Student: The target is the molybdopterin synthase sulfur carrier subunit from Agaricomycetes.

Target sequence: MSITPQHTTEITVLYFAGASTATGLSSQQIQLPAPPSEPFKLSQLSALLVSLHPATNISKVLETSQWSVDAEMVDDPNAVVLKGGEEVAIIPPVSGG

Starting antibody Fv: VH: QVQLQESGPGLVKPSETLSLTCTVSGFSVSAHSLHWVRQAPGKGLEWLGVIREDGRTSYNTPFTSRLTISVDTSKNQFSLKLSSVTAADTAVYYCARSGWRDGDHWGQGTLVTVSS VL: EIVLTQSPDFQSVTPKEKVTITCRASQSVDYMLHWYQQKPDQSPKLLIKHAKYLMSGIPSRFSGSGSGTDFTLTINSLEAEDAATYYCQQSFSSLWTFGQGTKLEIK

In silico complex, binder last:
């Protein structure tokens, strides 16, 4: 695999609270598996993150987390297509203000 | 590269409609939420409203009766119309985009003076 | 409406001092709190996104912390070019709100 793919869709994921604890990361740059003709939806990102962090409990954290894309909270992850360049935040439930 | 630029008349008479356009490049107006923000001389930043990717709008409460935000996808532009202006509407007007991966996505601002 | 209240409104400071500006939200905004710097006759410039992530090109003397309702911007050793007005902004709601601003002047 070349170090500079011809068709790169890279995003940045920000981890908070339990998501940061589970992954040991505050952020991560992630290459999307993006065939040219098939969009990658935000709803598919959970499975990708689980595959990238297999020895963690990230899947349980993601079950109760909300998402933001480019600093905007997301209502329906199935309605959001990731094209590359986005910043996606994993926002676990916040306890207390 | 992402750019936003405001344009429109710098002077508007009281009671008339202020009309501004934001021309964007480096992204599609249908791909992000798009906002208008203003700043009266010597004052703080005041959010006016948003048009979302699906065309839905939301406006700051004081402006709900006077403000219209719209998009023209064929020109890759979005616009602000503020009706029945007074001197209190004199401000620098900024357009802005949600999402800041590697920088600000605000226009340079354009001063609009409301004066007879 | 989510109200953001900054403190202080104004501070006169000398170079090399540590400066702390706070922003309190009327309800939780999670981590969706951002800090801007605005110099005279310029558009606002994003310094810190998501409470703590420093934007590229911003000096490391700037830092942010907090979550929920209480947030802090810190300038660890003030420089003369840091004289500006600072605003917090929340994007937890698509109905953005800004704090009233904190003006820093050089003594």
């Amino acid at each position: 695999m070349s170090i500079t793919p011809q068709h790169t869709t890279e995003i940045t994921v920000l981890y908070f609270a339990g998501a940061s604890t589970a992954t040991g990361l505050s952020s991560q740059q992630i290459q999307l598996p993006a065939p040219p003709s098939e969009p990658f939806k935000l709803s598919q990102l959970s499975a990708l993150l689980v595959s990238l962090h297999p020895a963690t409990n990230i899947s349980k954290v993601l079950e109760t987390s909300q998402w933001s894309v480019d600093a905007e909270m997301v209502d329906d992850p199935n309605a959001v297509v990731l094209k590359g360049g986005e910043e996606v935040a994993i926002i676990p439930p916040v306890s207390g203000g | 590269q992402v750019q936003l630029q405001e344009s429109g008349p710098g002077l508007v008479k009281p009671s008339e409609t202020l009309s501004l356009t934001c021309t964007v490049s480096g992204f599609s107006v249908s791909a992000h939420s798009l906002h208008w923000v203003r700043q009266a001389p010597g004052k703080g930043l005041e959010w006016l409203g948003v048009i979302r990717e699906d065309g839905r709008t939301s406006y700051n409460t004081p402006f709900t009766s006077r403000l219209t935000i719209s998009v023209d996808t064929s020109k890759n532009q979005f616009s602000l119309k503020l009706s029945s202006v007074t001197a209190a509407d004199t401000a620098v007007y900024y357009c802005a985009r949600s999402g800041w991966r590697d920088g600000d996505h605000w226009g340079q601002g354009t001063l609009v003076t409301v004066s007879s | 409406e989510i109200v953001l209240t900054q403190s202080p409104d104004f501070q006169s400071v000398t170079p090399k001092e540590k400066v702390t500006i706070t922003c309190r939200a009327s309800q939780s905004v999670d981590y969706m709190l951002h800090w801007y710097q605005q110099k005279p006759d310029q558009s606002p410039k994003l310094l810190i996104k998501h409470a703590k992530y420093l934007m590229s090109g911003i000096p490391s003397r700037f830092s942010g912390s907090g979550s929920g309702t209480d947030f802090t911007l810190t300038i660890n050793s003030l420089e003369a070019e840091d004289a500006a007005t600072y605003y917090c902004q929340q994007s937890f709601s698509s109905l953005w709100t800004f704090g009233q601003g904190t003006k820093l002047e050089i003594k």

Tutor: All structures and binding changes here are computed predictions, not experimental observations.

Student: Numbering each chain sequentially, with H: for heavy, L: for light and no prefix for the target, what does H:H32Y/L:D30R do?

Tutor: It is predicted to impair binding severely, so the start remains the baseline. H:H32 only grazes D70, while L:D30 rests against I91 and V94. After the swaps, the antibody cannot be placed reliably. A long arginine may fit poorly beside those hydrophobic residues, but either swap could be responsible.

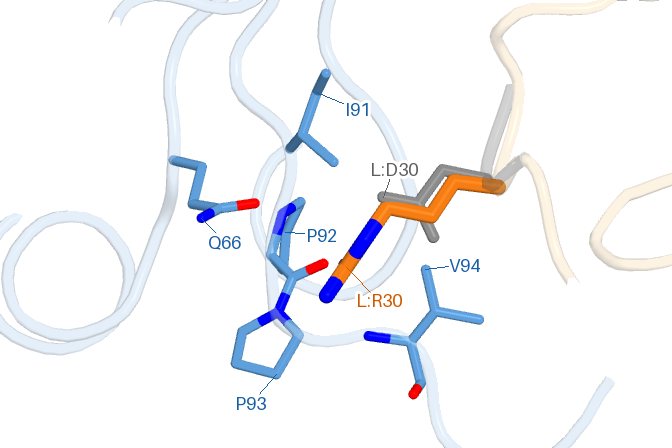
L:D30R overlaid on the earlier pose near Q66, I91 and V94, with the old side chain gray, the new one orange and target residues blue. In every panel, a dashed line is a polar contact in that particular model; the text follows the consensus of the predictions, so the two can differ.

Student: What about H:S33Y?

Tutor: Predicted binding hardly changes, and serine stays. In CDR-H1, its hydrogen bond to E72 gives way to tyrosine packing against the same residue, while H:R101 gains a hydrogen bond to the G85 backbone. These changes may roughly cancel.

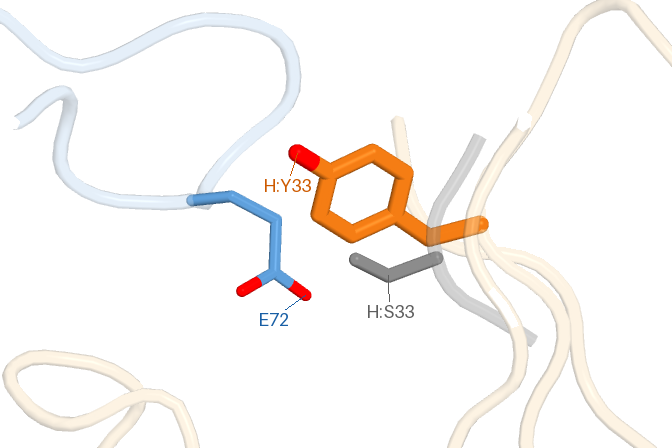
H:S33Y beside target E72.

Student: And H:S98Y?

Tutor: The modelled interface is about as good as before, so the baseline holds. This CDR-H3 serine brushes D70 and E72, whereas tyrosine finds no lasting contact. Elsewhere, H:R52 gains a salt bridge to E72 and H:W100 meets D70, but H:S33 loses its hydrogen bond.

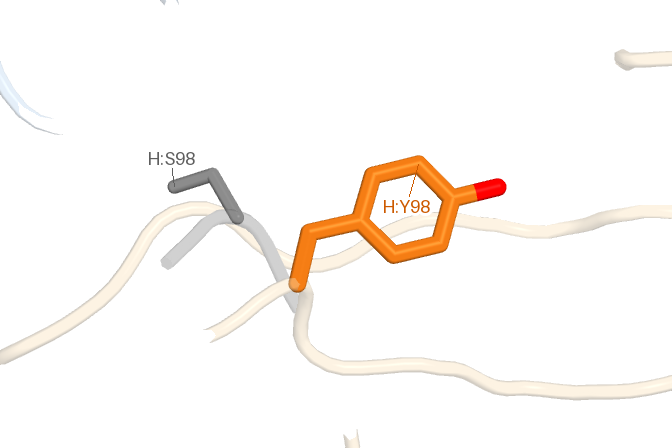
H:S98Y with the old binder overlaid on the new pose and no target residue near enough to draw.

Student: How does L:S91L fare?

Tutor: This variant is less likely to bind, by the model, and is dropped. L:S91 in CDR-L3 hydrogen-bonds to the backbone of A71. Leucine is bulkier and has no hydroxyl, which plausibly spoils that close approach, though the variant's placement is too uncertain to tell.

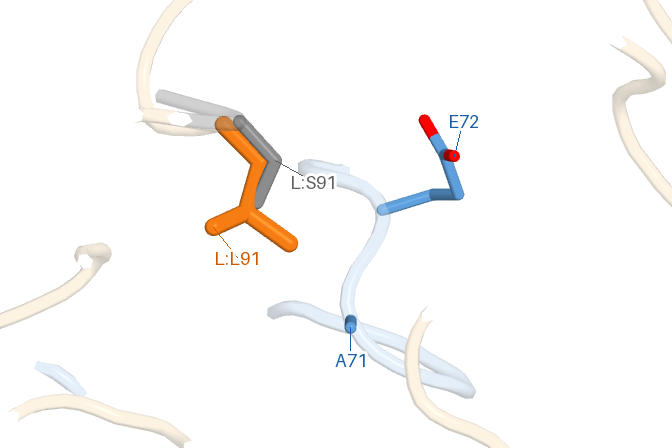
L:S91L near target A71 and E72.

Student: What happens with H:W100G?

Tutor: The modelled interface improves, making this the baseline. The CDR-H3 tryptophan lies against A71, while glycine only skims D70 and E87. H:S98 gains a hydrogen bond to E72 as H:S33 loses its own, and L:H50 reaches A89. Since glycine offers so little contact, removing the large ring probably helps by letting other residues settle.

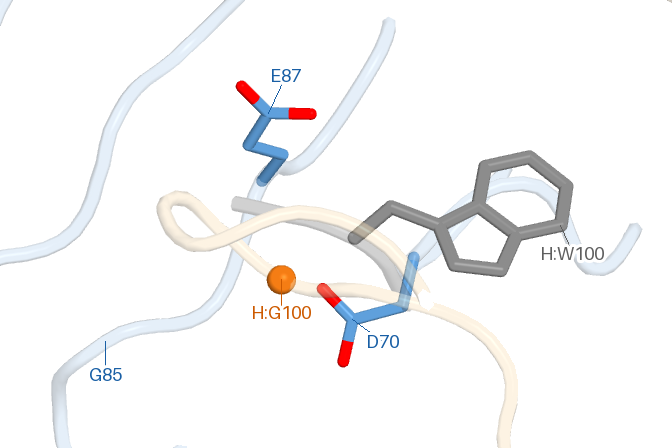
H:W100G near target D70, G85 and E87, with the old binder overlaid on the new pose.

Student: And L:D30E?

Tutor: Expected binding is much the same, so aspartate stays. Both acids lie against I91 and V94 from CDR-L1, suggesting room for the extra methylene. A new hydrogen bond from H:R101 to T12 brings no evident advantage.

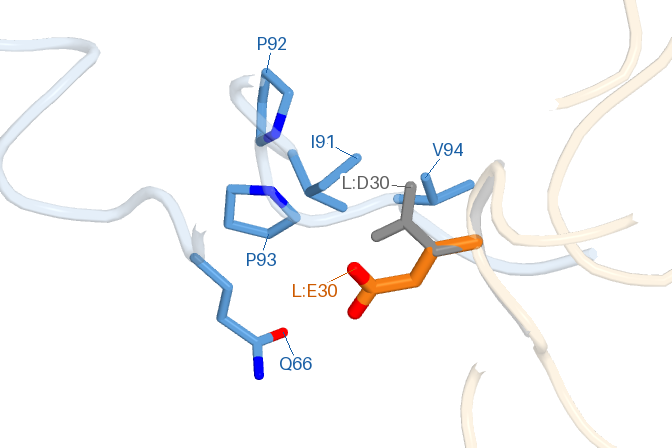
L:D30E beside target Q66, I91 and V94.

Student: What does L:H50V do?

Tutor: It leaves predicted binding about level and is not kept. The CDR-L2 histidine touches L14, F16, A71 and A89 and hydrogen-bonds to S68. The smaller valine retains only F16, and H:H35 loses its hydrogen bond to E72. New packing of H:R101 against G85 and E87 may compensate.

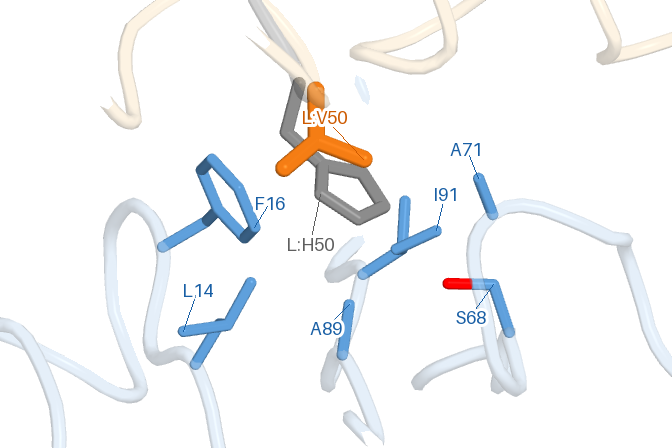
L:H50V among target L14, F16, S68, A71 and A89.

Student: How about L:M32I?

Tutor: This is expected to be a far weaker binder, so methionine stays. From CDR-L1, L:M32 nestles among S68, A71, E72, M73 and I91. With isoleucine, no dependable bound arrangement emerges. Both residues are hydrophobic, so shape is the likely issue: methionine is slender and flexible, while isoleucine branches next to the backbone.

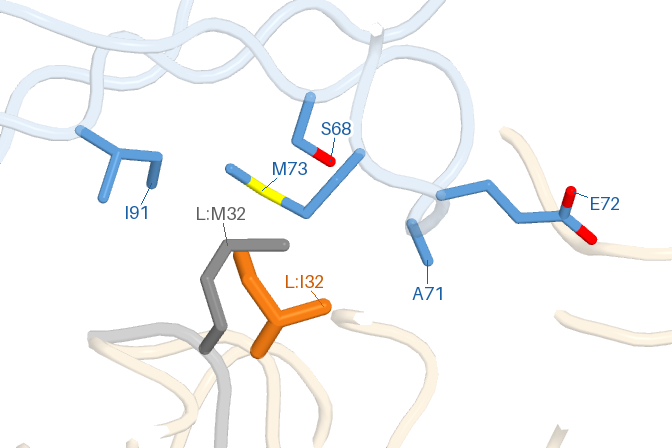
L:M32I among target S68, A71, E72, M73 and I91.

Student: And L:Y31P?

Tutor: It is predicted to improve binding greatly and joins the baseline. At this CDR-L1 position, tyrosine touches F16 and V94, whereas proline touches F16 and I91. Its compact ring may suit that hydrophobic patch while stiffening the loop. Packing is lost between L:D30 and I91, L:H50 and A89, and L:K52 and F16, so fit seems to matter more than the extent of contact.

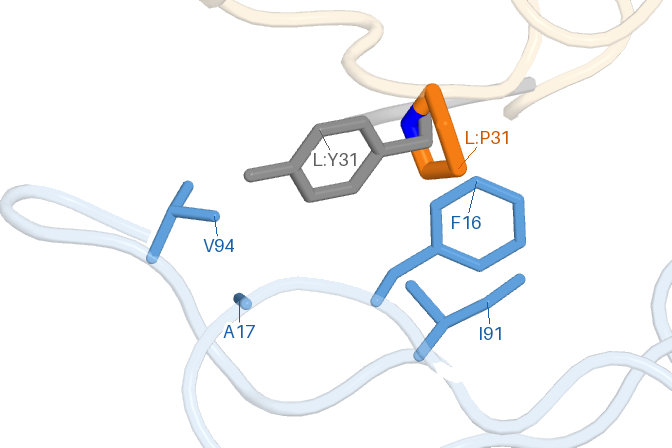
L:Y31P near target F16, A17, I91 and V94.

Student: What comes of H:A31D/H:S98L?

Tutor: The variant is far more likely to bind, by the model, and both swaps enter the baseline. In CDR-H1, H:A31 has no stable partner, but aspartate forms a salt bridge with K83. H:L98 gives up serine's packing against A71 and E72 and its hydrogen bond to E72, and merely grazes D70.

E72 now takes a hydrogen bond from H:S33 and a salt bridge from H:R52, while losing its bond to H:H35. The salt bridge between H:R56 and D75 also goes. The benefit could come from pairing with K83, rearranging around E72, or both; neither swap is tested alone.

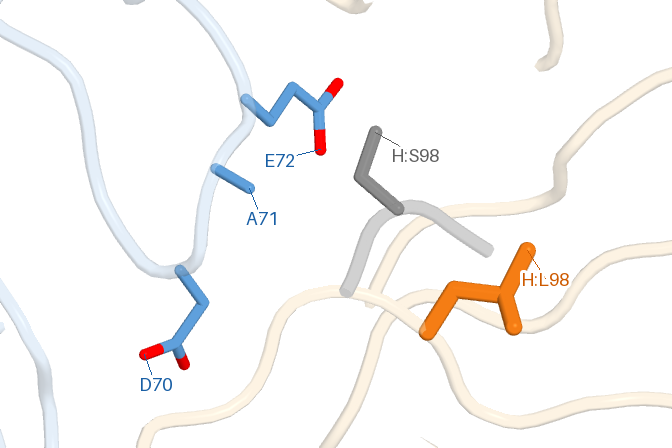
H:S98L near target D70, A71 and E72.

Student: What about L:Y53M?

Tutor: The modelled interface holds steady, and the baseline is unchanged. The CDR-L2 tyrosine leans on F16, while methionine leans on L14, apparently an even trade of hydrophobic contacts. H:E53 also gains a salt bridge to K83, without clear benefit.

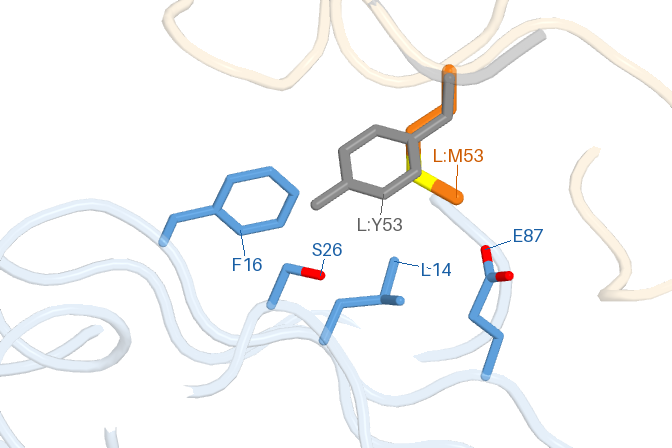
L:Y53M near target L14, F16, S26 and E87.

Student: And L:P31V/L:Y53F?

Tutor: Together they are predicted to impair binding and are set aside. Valine keeps proline's contacts with F16 and I91, and phenylalanine touches L14 and S26 as well as F16. H:R101 and L:D30 gain packing too, but E72 loses its hydrogen bond from H:S33 and its contact with L:W96. Contacts at the swapped positions do not explain the decline.

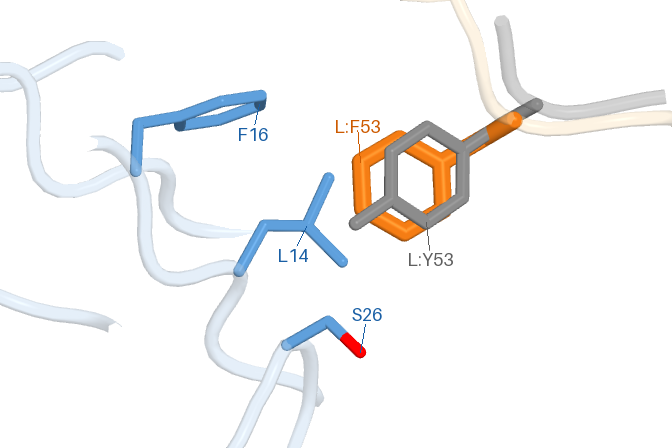
L:Y53F in the paired variant, near target L14, F16 and S26.

Student: What does L:Y53F do alone?

Tutor: Expected binding is essentially unchanged, so tyrosine stays. Either ring rests on F16, and the hydroxyl seems dispensable. That points to L:P31V, alone or in combination, as the problem in the pair, perhaps because valine lacks proline's backbone constraint.

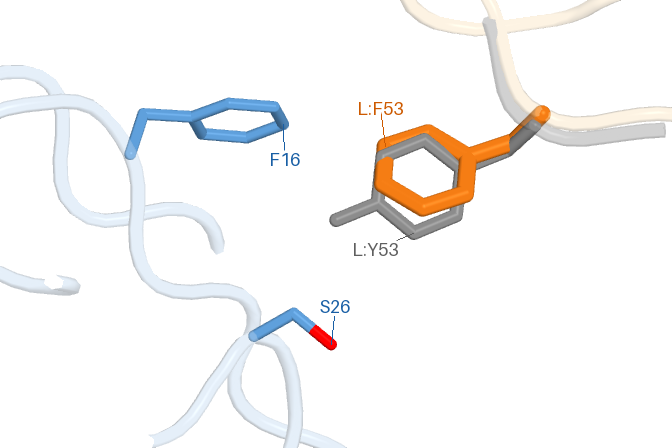
L:Y53F alone, beside target F16 and S26.

Student: How does L:H50M fare?

Tutor: The modelled interface deteriorates, and histidine is retained. It contacts L14 and F16, while methionine keeps only F16. L:Y53 picks up L14, and L:W96 loses E72. Valine also gives up L14 without penalty, albeit on an earlier baseline, so that loss alone is an incomplete explanation.

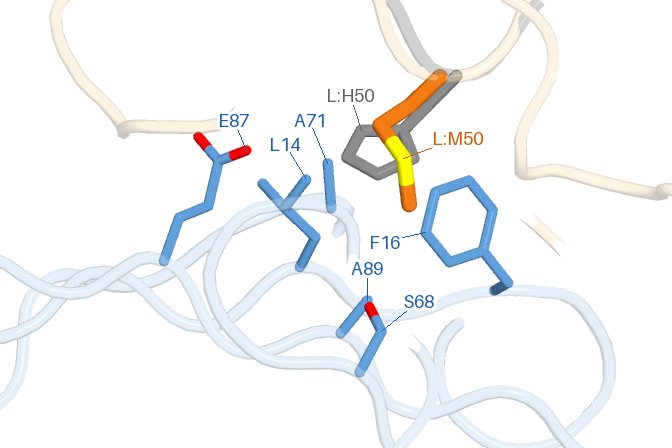
L:H50M among target L14, F16, S68, A71 and A89.

Student: And H:R101H/L:K49N?

Tutor: It is expected to be a weaker binder, so the baseline stands. H:R101 in CDR-H3 hydrogen-bonds to T12 and Q29 and lies against G85 and E87. The shorter histidine touches T12 and E87, hydrogen-bonding only to E87. In the framework, the salt bridge from L:K49 to E87 becomes a hydrogen bond from neutral asparagine. L:Y53 gains a bond to the S26 backbone, but H:S33 and L:W96 lose their interactions with E72. Less positive charge near E87 is a plausible cause, though the swaps' effects cannot be separated.

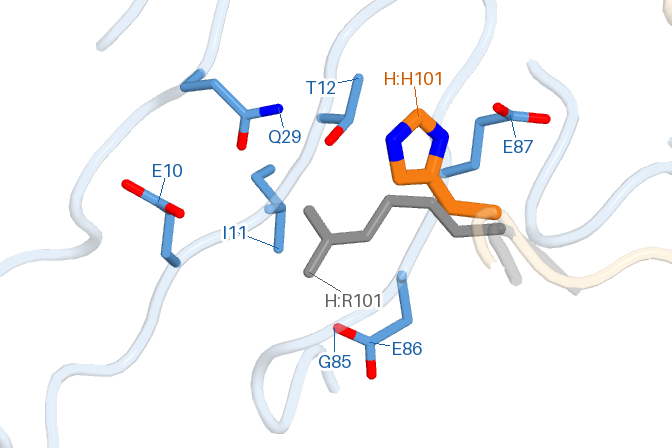
H:R101H near target T12, Q29, G85 and E87.

Student: Which design comes out best overall?

Tutor: The one carrying H:A31D/H:S98L/H:W100G/L:Y31P. It is expected to be a far stronger binder than the start, and its interface is modelled with confidence.

Its sequence: VH: QVQLQESGPGLVKPSETLSLTCTVSGFSVSDHSLHWVRQAPGKGLEWLGVIREDGRTSYNTPFTSRLTISVDTSKNQFSLKLSSVTAADTAVYYCARLGGRDGDHWGQGTLVTVSS VL: EIVLTQSPDFQSVTPKEKVTITCRASQSVDPMLHWYQQKPDQSPKLLIKHAKYLMSGIPSRFSGSGSGTDFTLTINSLEAEDAATYYCQQSFSSLWTFGQGTKLEIK

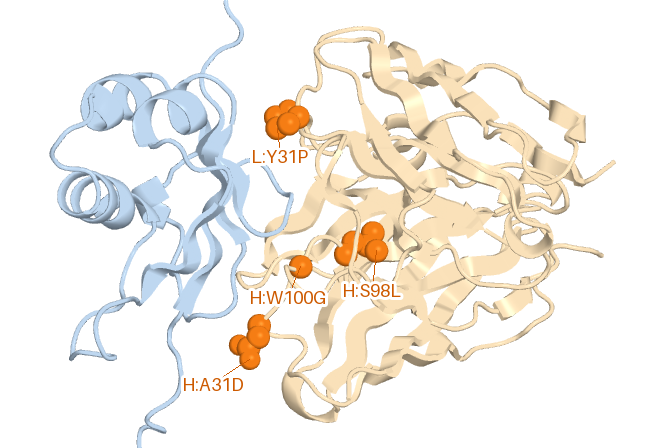
The whole final complex, with the target pale blue, the binder pale orange and side chains that differ from the start as orange spheres.

Student: What does this target want from a binder?

Tutor: The predictions favor close-fitting light-chain side chains over its hydrophobic surface: proline at L:31 against F16 and I91, flexible methionine at L:32 among S68, A71, M73 and I91, and histidine at L:50 against L14 and F16. Small, polar L:S91 bonds to the A71 backbone, and aromatic L:F92 covers M73. L:53 accepts tyrosine, phenylalanine or methionine.

Around that surface, they favor complementary charges and hydrogen bonds: H:D31 with K83, H:R52 and H:S33 with E72, L:K49 with E87, and H:R101 with T12 and Q29. L:W96 also rests against E72. Several of these roles come from modelled contacts without an isolating swap, and H:D31 and H:L98 are supported only as a pair.

The predictions prefer glycine to bulky tryptophan at H:100, and argue against isoleucine at L:32, leucine at L:91, methionine at L:50 and probably valine in place of L:P31. They also disfavor the pairs H:H32Y/L:D30R and H:R101H/L:K49N.